Substitutions in an antibody Fv facing an AlpA family phage regulatory protein

The site on this AlpA family phage regulatory protein poses a mixed chemical problem. A tryptophan and small nonpolar residues lie among arginines and a lysine, so a binder must cover a hydrophobic patch while accommodating the positive charges around it. Every structure and every effect on binding described here is a computational prediction, not a measurement.

Target sequence: MAASNDDARPQGGAHLPQTGFIRLTSILAPRGPIPVARSTWWAGVAAGRYPKPVRLGPRITAWRVEDIRALIEKGAG

Starting Fv: VH: EVQLLESGGGLVQPGGSLRLSCAASGFTISKADMSWVRQAPGKGLEWVSAIFTDNGKAYYADSVKGRFTISRDNSKNTLYLQMNSLRAEDTAVYYCVKLLSMDGDSSPNSDESWGRGTTVTVSS VL: QSVLTQPPSVSEAPGQRVTIACSGSSSLISNSLMSWYQQLPGKAPTLLIYYDDMRASGVSDRFSGSKSGTSASLAISGLQSEDEADYYCAAYVPSLRIYVFGGGTKVTVL

Predicted starting complex, target first:
């Protein structure tokens, strides 16, 4: 697992905002709630297993929080 | 502004070796996914190799595996392609590519950029 | 072996729409993030479309991309003489970390 330059400790009980957009570094562990590697995430996006991103502006790629929440709820059962 | 300047191309005999360089400016090469793409005269684009920041690993097209090595020197902000056991079919313009960032970062330097290319000719 | 197939050339009158197909196996296409490149004569390629359908910075909304189970497609609407170029599709396969280019399509504006 690749770690960011920030604090490497996992964030316990990742907390999503109710609405809005979220960037990949806040979706994936350790900073976010989804415990997959970046390459696994993009493989899932390509295959349709994970939500496609949206573009908010130049150089800004993000995901709708609702789509990430739905993914988490589906996996939790 | 992002700039990529390739060098080290030239004429080489089959079986020979050549090392290409790509001097990067406007970004830190160790923080970007990087690639080499080539184009034979009058032909299409062919992916050669890439090196990724998230796992630090290099990947190669089947046509070059075992003969070419991508690497970087972070102190010189430079990407390399070491080409060994060269063949006539390796004749091409070789482009250095800074790949689009896949982490969703809003950095101004997240866009994809291509150099102007350097020409390698493998001929007896 | 992974192969992407494009028509060698397409032509259309100014102001019209052209569509360039990029065909591959369903397993290749369904496991890839698709990109499109424009190469003007004598120039290095430039990125037009990434992640199947997103336009790169500064690219006109006349360019659009799409992907289905066995192909990807680039459409150019409002065709202009400046659009005469070679266009390449590319597949990035994230699980394998490899790229594959199509053979390229020459667009001619009549």
């Amino acid at each position: 697992m690749a770690a960011s330059n920030d604090d490497a400790r996992p964030q316990g009980g990742a907390h999503l905002p109710q609405t809005g957009f979220i960037r990949l570094t806040s979706i994936l562990a350790p900073r976010g709630p989804i415990p997959v590697a970046r390459s696994t995430w993009w493989a899932g996006v390509a295959a349709g297993r994970y939500p496609k991103p949206v573009r908010l502006g130049p150089r800004i790629t993000a995901w709708r929080v609702e789509d990430i929440r739905a993914l988490i709820e589906k996996g939790a059962g | 502004e992002v700039q990529l300047l390739e060098s080290g191309g030239g004429l080489v005999q089959p079986g020979g070796s050549l090392r290409l360089s790509c001097a990067a400016s406007g970004f830190t090469i160790s923080k970007a996914d990087m690639s080499w793409v080539r184009q034979a005269p009058g032909k299409g684009l062919e992916w050669v190799s890439a090196i990724f920041t998230d796992n630090g690993k290099a990947y190669y097209a089947d046509s070059v595996k075992g003969r070419f090595t991508i690497s970087r020197d972070n102190s010189k902000n430079t990407l390399y392609l070491q080409m060994n056991s060269l063949r006539a079919e390796d004749t091409a313009v070789y482009y250095c590519v800074k790949l689009l960032s896949m982490d969703g970062d809003s950095s101004p330097n997240s866009d994809e950029s291509w150099g102007r290319g350097t020409t390698v000719t493998v001929s007896s | 072996q992974s192969v992407l197939t494009q028509p060698p050339s397409v032509s259309e009158a100014p102001g019209q729409r052209v569509t360039i197909a990029c065909s591959g196996s369903s397993s290749l296409i369904s496991n890839s993030l698709m990109s499109w490149y424009q190469q003007l004569p004598g120039k290095a390629p430039t990125l037009l479309i990434y992640y199947d359908d997103m336009r790169a910075s500064g690219v006109s909304d006349r360019f659009s991309g799409s992907k289905s189970g066995t192909s990807a497609s680039l459409a150019i609407s409002g065709l202009q003489s400046e659009d005469e170029a070679d266009y390449y599709c590319a597949a990035y396969v994230p699980s394998l970390r490899i790229y594959v280019f199509g053979g390229g399509t020459k667009v001619t504006v009549l």

Numbering is sequential along each chain. Binder residues carry the label VH or VL, and unlabelled residues belong to the target. Initially, VH Met102 and VL Leu33, Tyr51 and Pro94 surround Trp42, while binder aspartates pair with Arg38, Lys52 and Arg59. Each trial is compared with the baseline, the best design up to that point.

Trial 1 changes VH aspartate 111, which forms a salt bridge with Arg59, to threonine, and VL serine 32, which grazes Ala46, to tyrosine. Predicted affinity decreases. The variant cannot be placed reliably on the target, so its contacts are unknown, though losing the charge pair is a plausible cost.

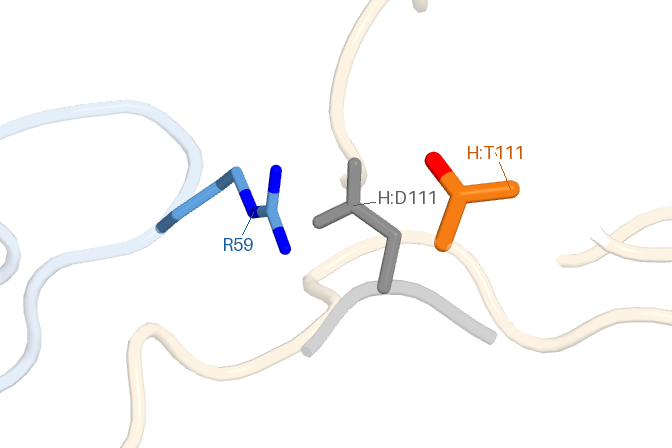
VH aspartate 111 to threonine beside Arg59, with the old side chain gray, the new one orange and the target blue. Only one of the repeated predictions is pictured each time, with dashes for its possible hydrogen bonds; the text counts only contacts that most of the models share.

Trial 2 takes VH aspartate 111 to tyrosine, VL leucine 33 to tryptophan and VL serine 95 to isoleucine. The leucine rests against Trp42 and Ala46, and the serine brushes Ala43. The variant ranks far lower, with no dependable binding geometry. The Arg59 partner is again removed, and the larger side chains may crowd the target helix.

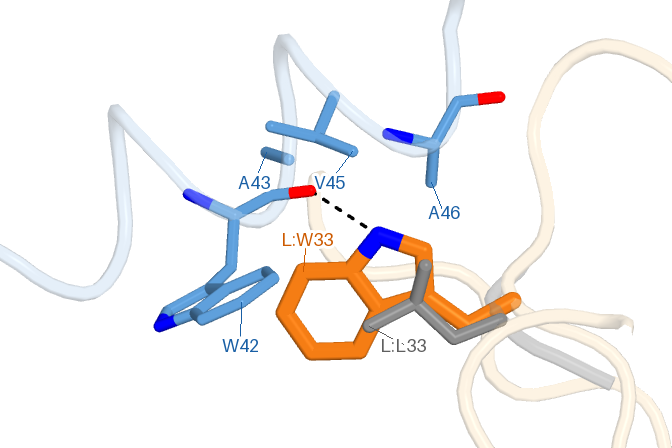
VL leucine 33 to tryptophan with Trp42, Ala43, Val45 and Ala46.

In trial 3, VL serine 30, at the edge of Ala46 and Ala47, becomes tyrosine, and VL aspartate 52, paired with Lys52, becomes glutamate. Predicted affinity decreases sharply, and the modelled arrangement is uncertain. Charge is conserved, so added bulk or length is a possible cause.

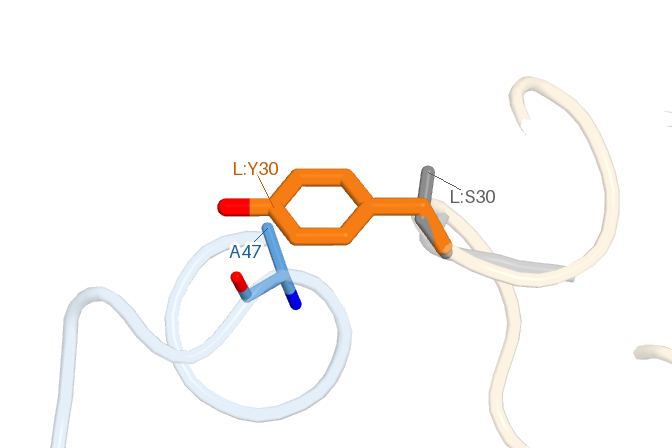
VL serine 30 to tyrosine near Ala47, with the variant overlaid on the earlier complex.

Trial 4 substitutes VH aspartate 54 to phenylalanine, VH aspartate 103 to tyrosine and VL arginine 97 to tyrosine. The first forms a salt bridge with Arg38, the second skims Leu24, Thr25 and Arg38, and the third skims Ser39. The design scores far below the baseline and has no trustworthy placement. Removing two acids near Arg38 may be responsible.

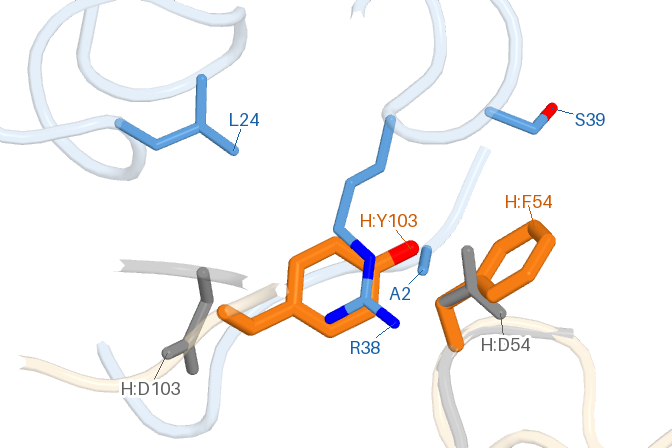
VH aspartate 103 to tyrosine and aspartate 54 to phenylalanine near Leu24, Arg38 and Ser39, overlaid on the earlier complex.

Trial 5 changes VH serine 107, which lightly contacts Arg59, and VH asparagine 109, which has no stable partner, both to aspartate. Predicted affinity increases, and both are carried forward. VH Asp109 lies against Arg59 and VH Met102 gains contact with Arg38, while VH Asp107 has no consistent contact at this stage. Extra negative charge in this loop, CDR-H3, probably complements the basic surface.

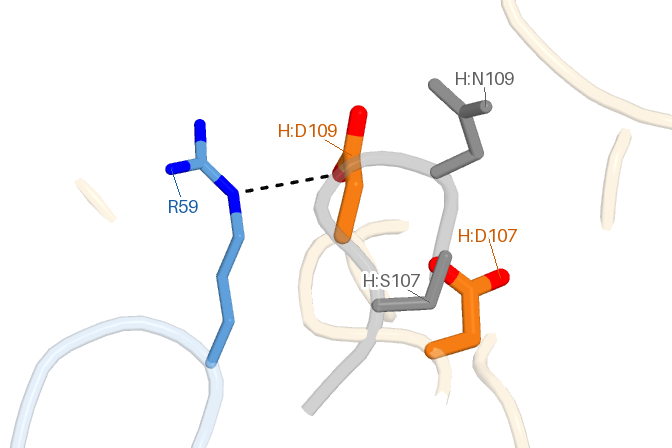
VH asparagine 109 and serine 107, each changed to aspartate, with Arg59.

Trial 6 combines VH aspartate 103 to phenylalanine, VH serine 110 to aspartate and VL methionine 54 to phenylalanine. In the baseline, the aspartate pairs with Arg38, the serine grazes Arg59, and the methionine covers Pro53 and Val54. The variant ranks higher and becomes the baseline.

VH Phe103 spans Arg38, Ser39 and Trp42, VL Phe54 extends its coverage to Arg55, and VH Asp110 stays peripheral. Arg38 loses its salt bridges to VH Asp33, Asp54 and Asp103 but gains hydrogen bonds to the backbone of VH Gly104 and Ser106, and VH Asp107 reaches Arg23. Aromatic packing and backbone bonding appear to outweigh the lost ion pairs, although no single substitution can be credited.

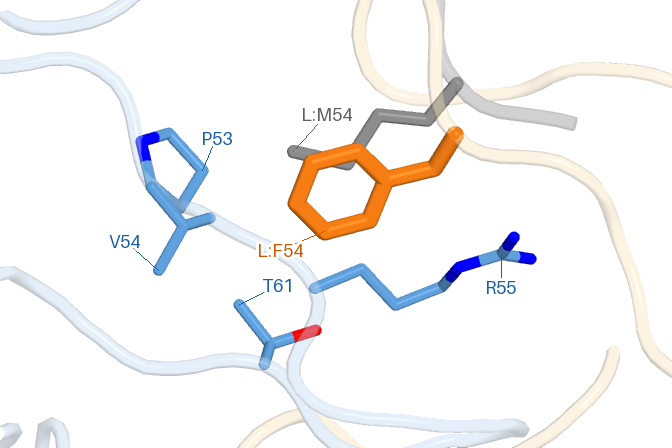
VL methionine 54 to phenylalanine with Pro53, Val54, Arg55 and Thr61.

Trial 7 changes VL phenylalanine 54, lying over Pro53, Val54 and Arg55, to tyrosine, and VL arginine 55, whose backbone hydrogen-bonds to the target's Arg55, to glutamate. The result scores well below the baseline. The tyrosine bonds to the Pro53 backbone but leaves Val54, the glutamate only brushes Arg55, and VH Asp107 loses Thr25. These losses suggest a shifted interface that the new opposite charge cannot offset.

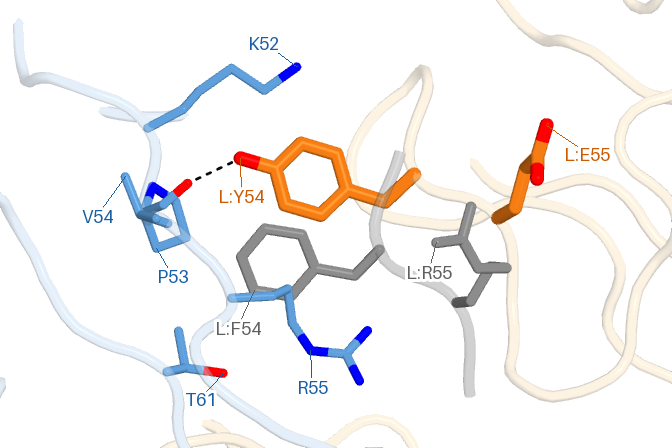
VL phenylalanine 54 to tyrosine and arginine 55 to glutamate with Lys52, Pro53, Val54 and Arg55.

Trial 8 substitutes VL leucine 28 to isoleucine and VL tyrosine 92 to phenylalanine, neither of which steadily contacts the target. Predicted affinity increases, and the pair joins the baseline. The new residues also lack stable target contacts, so the interface does not explain the gain; an effect on loop shape is conceivable.

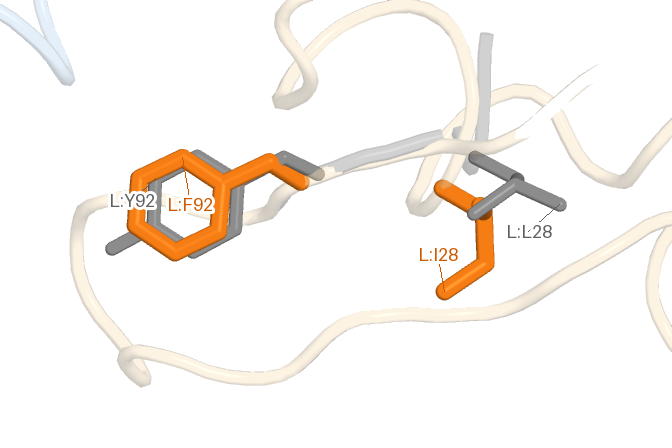
VL leucine 28 to isoleucine and tyrosine 92 to phenylalanine, with no target residue near enough to draw.

Trial 9 takes VH phenylalanine 103 to tyrosine, VH serine 106 to phenylalanine and VH aspartate 107 to isoleucine. The phenylalanine covers Arg38, Ser39 and Trp42, and the serine backbone bonds to Arg38. The aspartate now forms a salt bridge with Arg23 and hydrogen bonds to the Leu24 and Thr25 backbone and to the Thr25 side chain. Predicted affinity decreases greatly. VH Tyr103 loses Ser39, VH Phe106 moves to Arg23, and VH Ile107 merely grazes Arg59. Isoleucine cannot replace the carboxylate's polar network, which is probably the main loss.

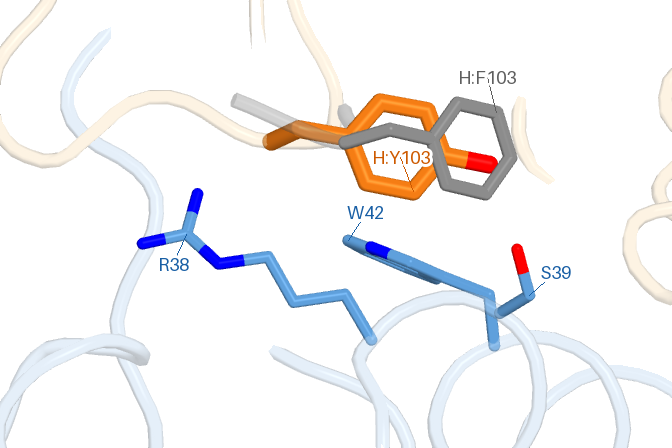
VH phenylalanine 103 to tyrosine with Arg38, Ser39 and Trp42.

In trial 10, VH aspartate 105 becomes serine, VL aspartate 53 methionine and VL serine 57 lysine. The originals make, respectively, a backbone hydrogen bond to Arg38, a salt bridge with Lys52 and a hydrogen bond to Arg55. The variant ranks lower. All three interactions disappear, although VL Lys57 meets Pro58. The shift toward positive charge is also likely to suit this surface poorly.

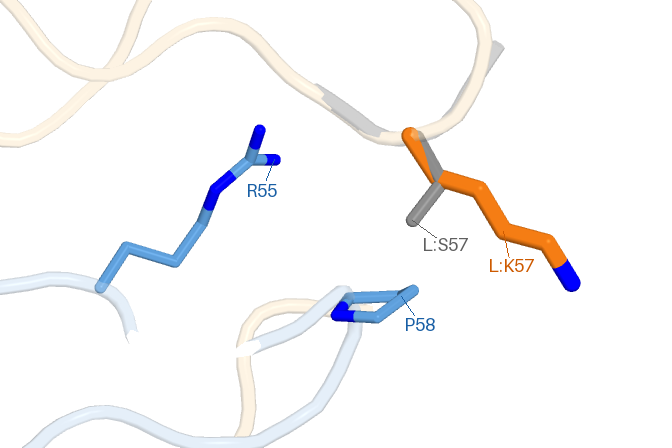
VL serine 57 to lysine with Arg55 and Pro58.

Trial 11 changes VL asparagine 31, bordering Ala46 and Ala47, to arginine, and VL arginine 97, bordering Ser39, to tyrosine. Predicted affinity is essentially unchanged, and the baseline stays. The tyrosine rests against Ser39 and hydrogen-bonds to it, the arginine remains marginal, and VL Pro94 loses Ala46. Small gains and losses may cancel.

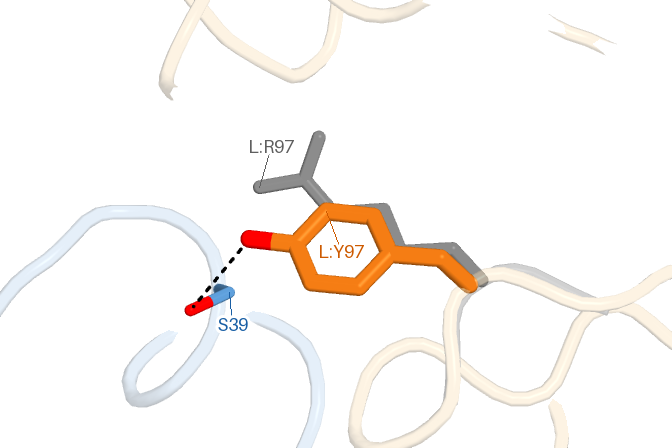
VL arginine 97 to tyrosine beside Ser39.

Trial 12 pairs VL arginine 97 to tyrosine with VH proline 108 to aspartate. The proline contacts Leu24, Trp42 and Thr61, and its backbone bonds to Arg23. This design scores about level with the baseline and is not kept. The tyrosine again engages Ser39, but VH Asp108 only skims Arg23 and VH Ser106 loses its Arg38 bond. The contacts do not explain this tolerance, though added negative charge might compensate.

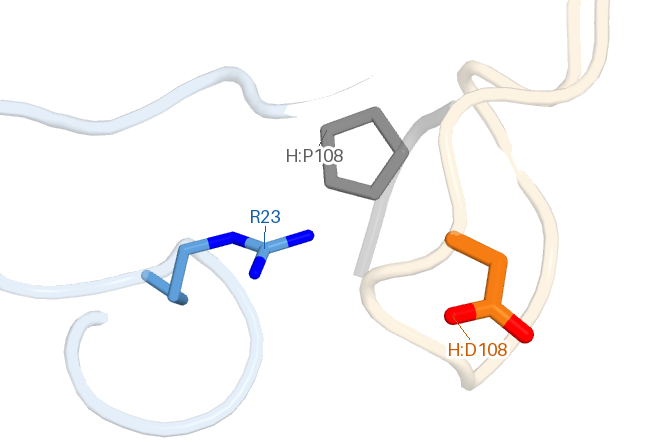
VH proline 108 to aspartate near Arg23, with the earlier binder overlaid on the new complex.

Trial 13 substitutes VH aspartate 105, backbone-bonded to Arg38, to asparagine, and the peripheral VL asparagine 31 to aspartate. The ranking hardly moves, and the baseline stands. Both new residues make only glancing contact. The lost Arg38 bond thus seems dispensable, which points toward the VL substitutions as the larger cost in trial 10.

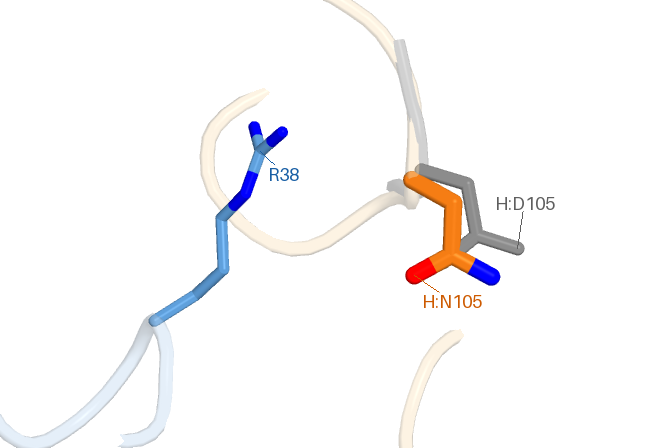
VH aspartate 105 to asparagine beside Arg38.

Trial 14 changes VH phenylalanine 103, against Arg38, Ser39 and Trp42, to tryptophan, and VH serine 106, backbone-bonded to Arg38, to asparagine. Predicted affinity decreases. The tryptophan keeps the same partners, but the bond at VH 106 is lost, as is the backbone bond from VH Met102 to Trp42. The larger side chains may displace the loop.

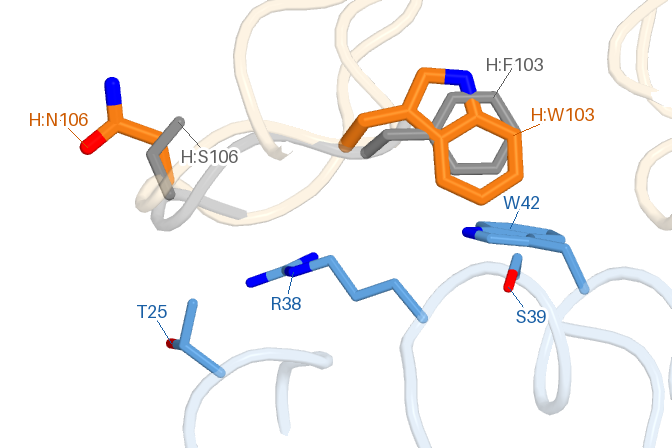
VH phenylalanine 103 to tryptophan and serine 106 to asparagine with Thr25, Arg38, Ser39 and Trp42.

Trial 15 takes VH glycine 104 to arginine, VH aspartate 110 to tyrosine and VL serine 30 to methionine. The glycine backbone bonds to Arg38, the aspartate brushes Arg55 and Arg59, and the serine brushes Ala46 and Ala47. The variant ranks much lower. The tyrosine lies against Arg59 and the methionine gains a backbone bond with Ala47, but VH 104 and 106 lose their Arg38 bonds and VH Asp107 loosens from Arg23 and Leu24. A bulky cation beside Arg38 plausibly disturbs the loop.

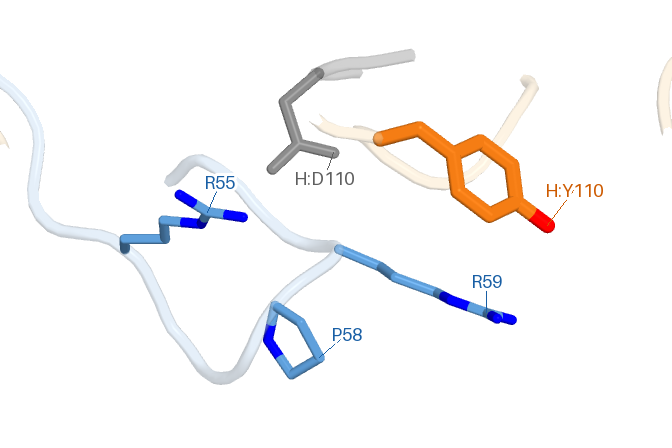
VH aspartate 110 to tyrosine with Arg55, Pro58 and Arg59.

Trial 16 returns VH aspartate 107, which holds Arg23, Leu24 and Thr25, to serine, and changes VL proline 94, against Trp42, Ala43 and Ala46, to threonine. Predicted affinity decreases steeply. The serine retains only slight contact with Arg23 and Arg59, and the threonine loses Ala46. Since that Ala46 contact also vanishes in trial 11 without evident cost, the missing carboxylate is the likelier cause.

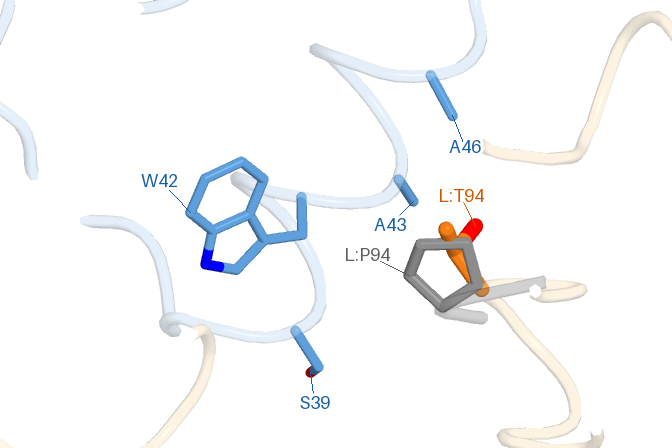
VL proline 94 to threonine with Ser39, Trp42, Ala43 and Ala46.

The best design is the baseline from trial 8, carrying VH Phe103, Asp107, Asp109 and Asp110 with VL Ile28, Phe54 and Phe92. It ranks far above the starting Fv, and its predicted interface is moderately confident.

Final Fv: VH: EVQLLESGGGLVQPGGSLRLSCAASGFTISKADMSWVRQAPGKGLEWVSAIFTDNGKAYYADSVKGRFTISRDNSKNTLYLQMNSLRAEDTAVYYCVKLLSMFGDSDPDDDESWGRGTTVTVSS VL: QSVLTQPPSVSEAPGQRVTIACSGSSSIISNSLMSWYQQLPGKAPTLLIYYDDFRASGVSDRFSGSKSGTSASLAISGLQSEDEADYYCAAFVPSLRIYVFGGGTKVTVL

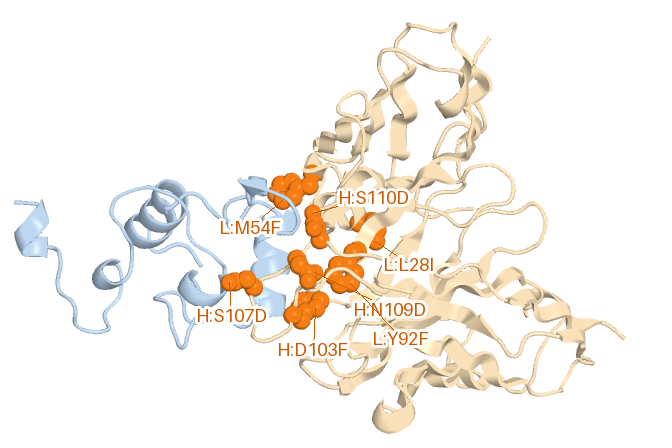
The final complex, with the target pale blue, the binder pale orange and the substituted side chains as orange spheres.

The predictions favor an acidic CDR-H3 beside a hydrophobic cover for Trp42, supplied by VH Met102 and Phe103 and VL Leu33, Tyr51 and Pro94. Aspartate at VH 107 is the best supported polar anchor, since every large decrease after trial 6 removes or weakens its contacts with Arg23, Leu24 or Thr25. Arg38 is accommodated by the loop backbone, with small residues at VH 104 and 106. In VL, the favored arrangement is phenylalanine at 54 over Pro53 and Val54, an aspartate facing Lys52, and hydrogen bonds from positions 55 and 57 to Arg55.

VH 105 and 108 and VL 31 and 97 appear more tolerant. The predictions argue against stripping the acids at VH 107 and 111, adding net positive charge, or enlarging side chains around Arg38 and Trp42 beyond the phenylalanine at VH 103, though each of these preferences is inferred from substitutions made in combination.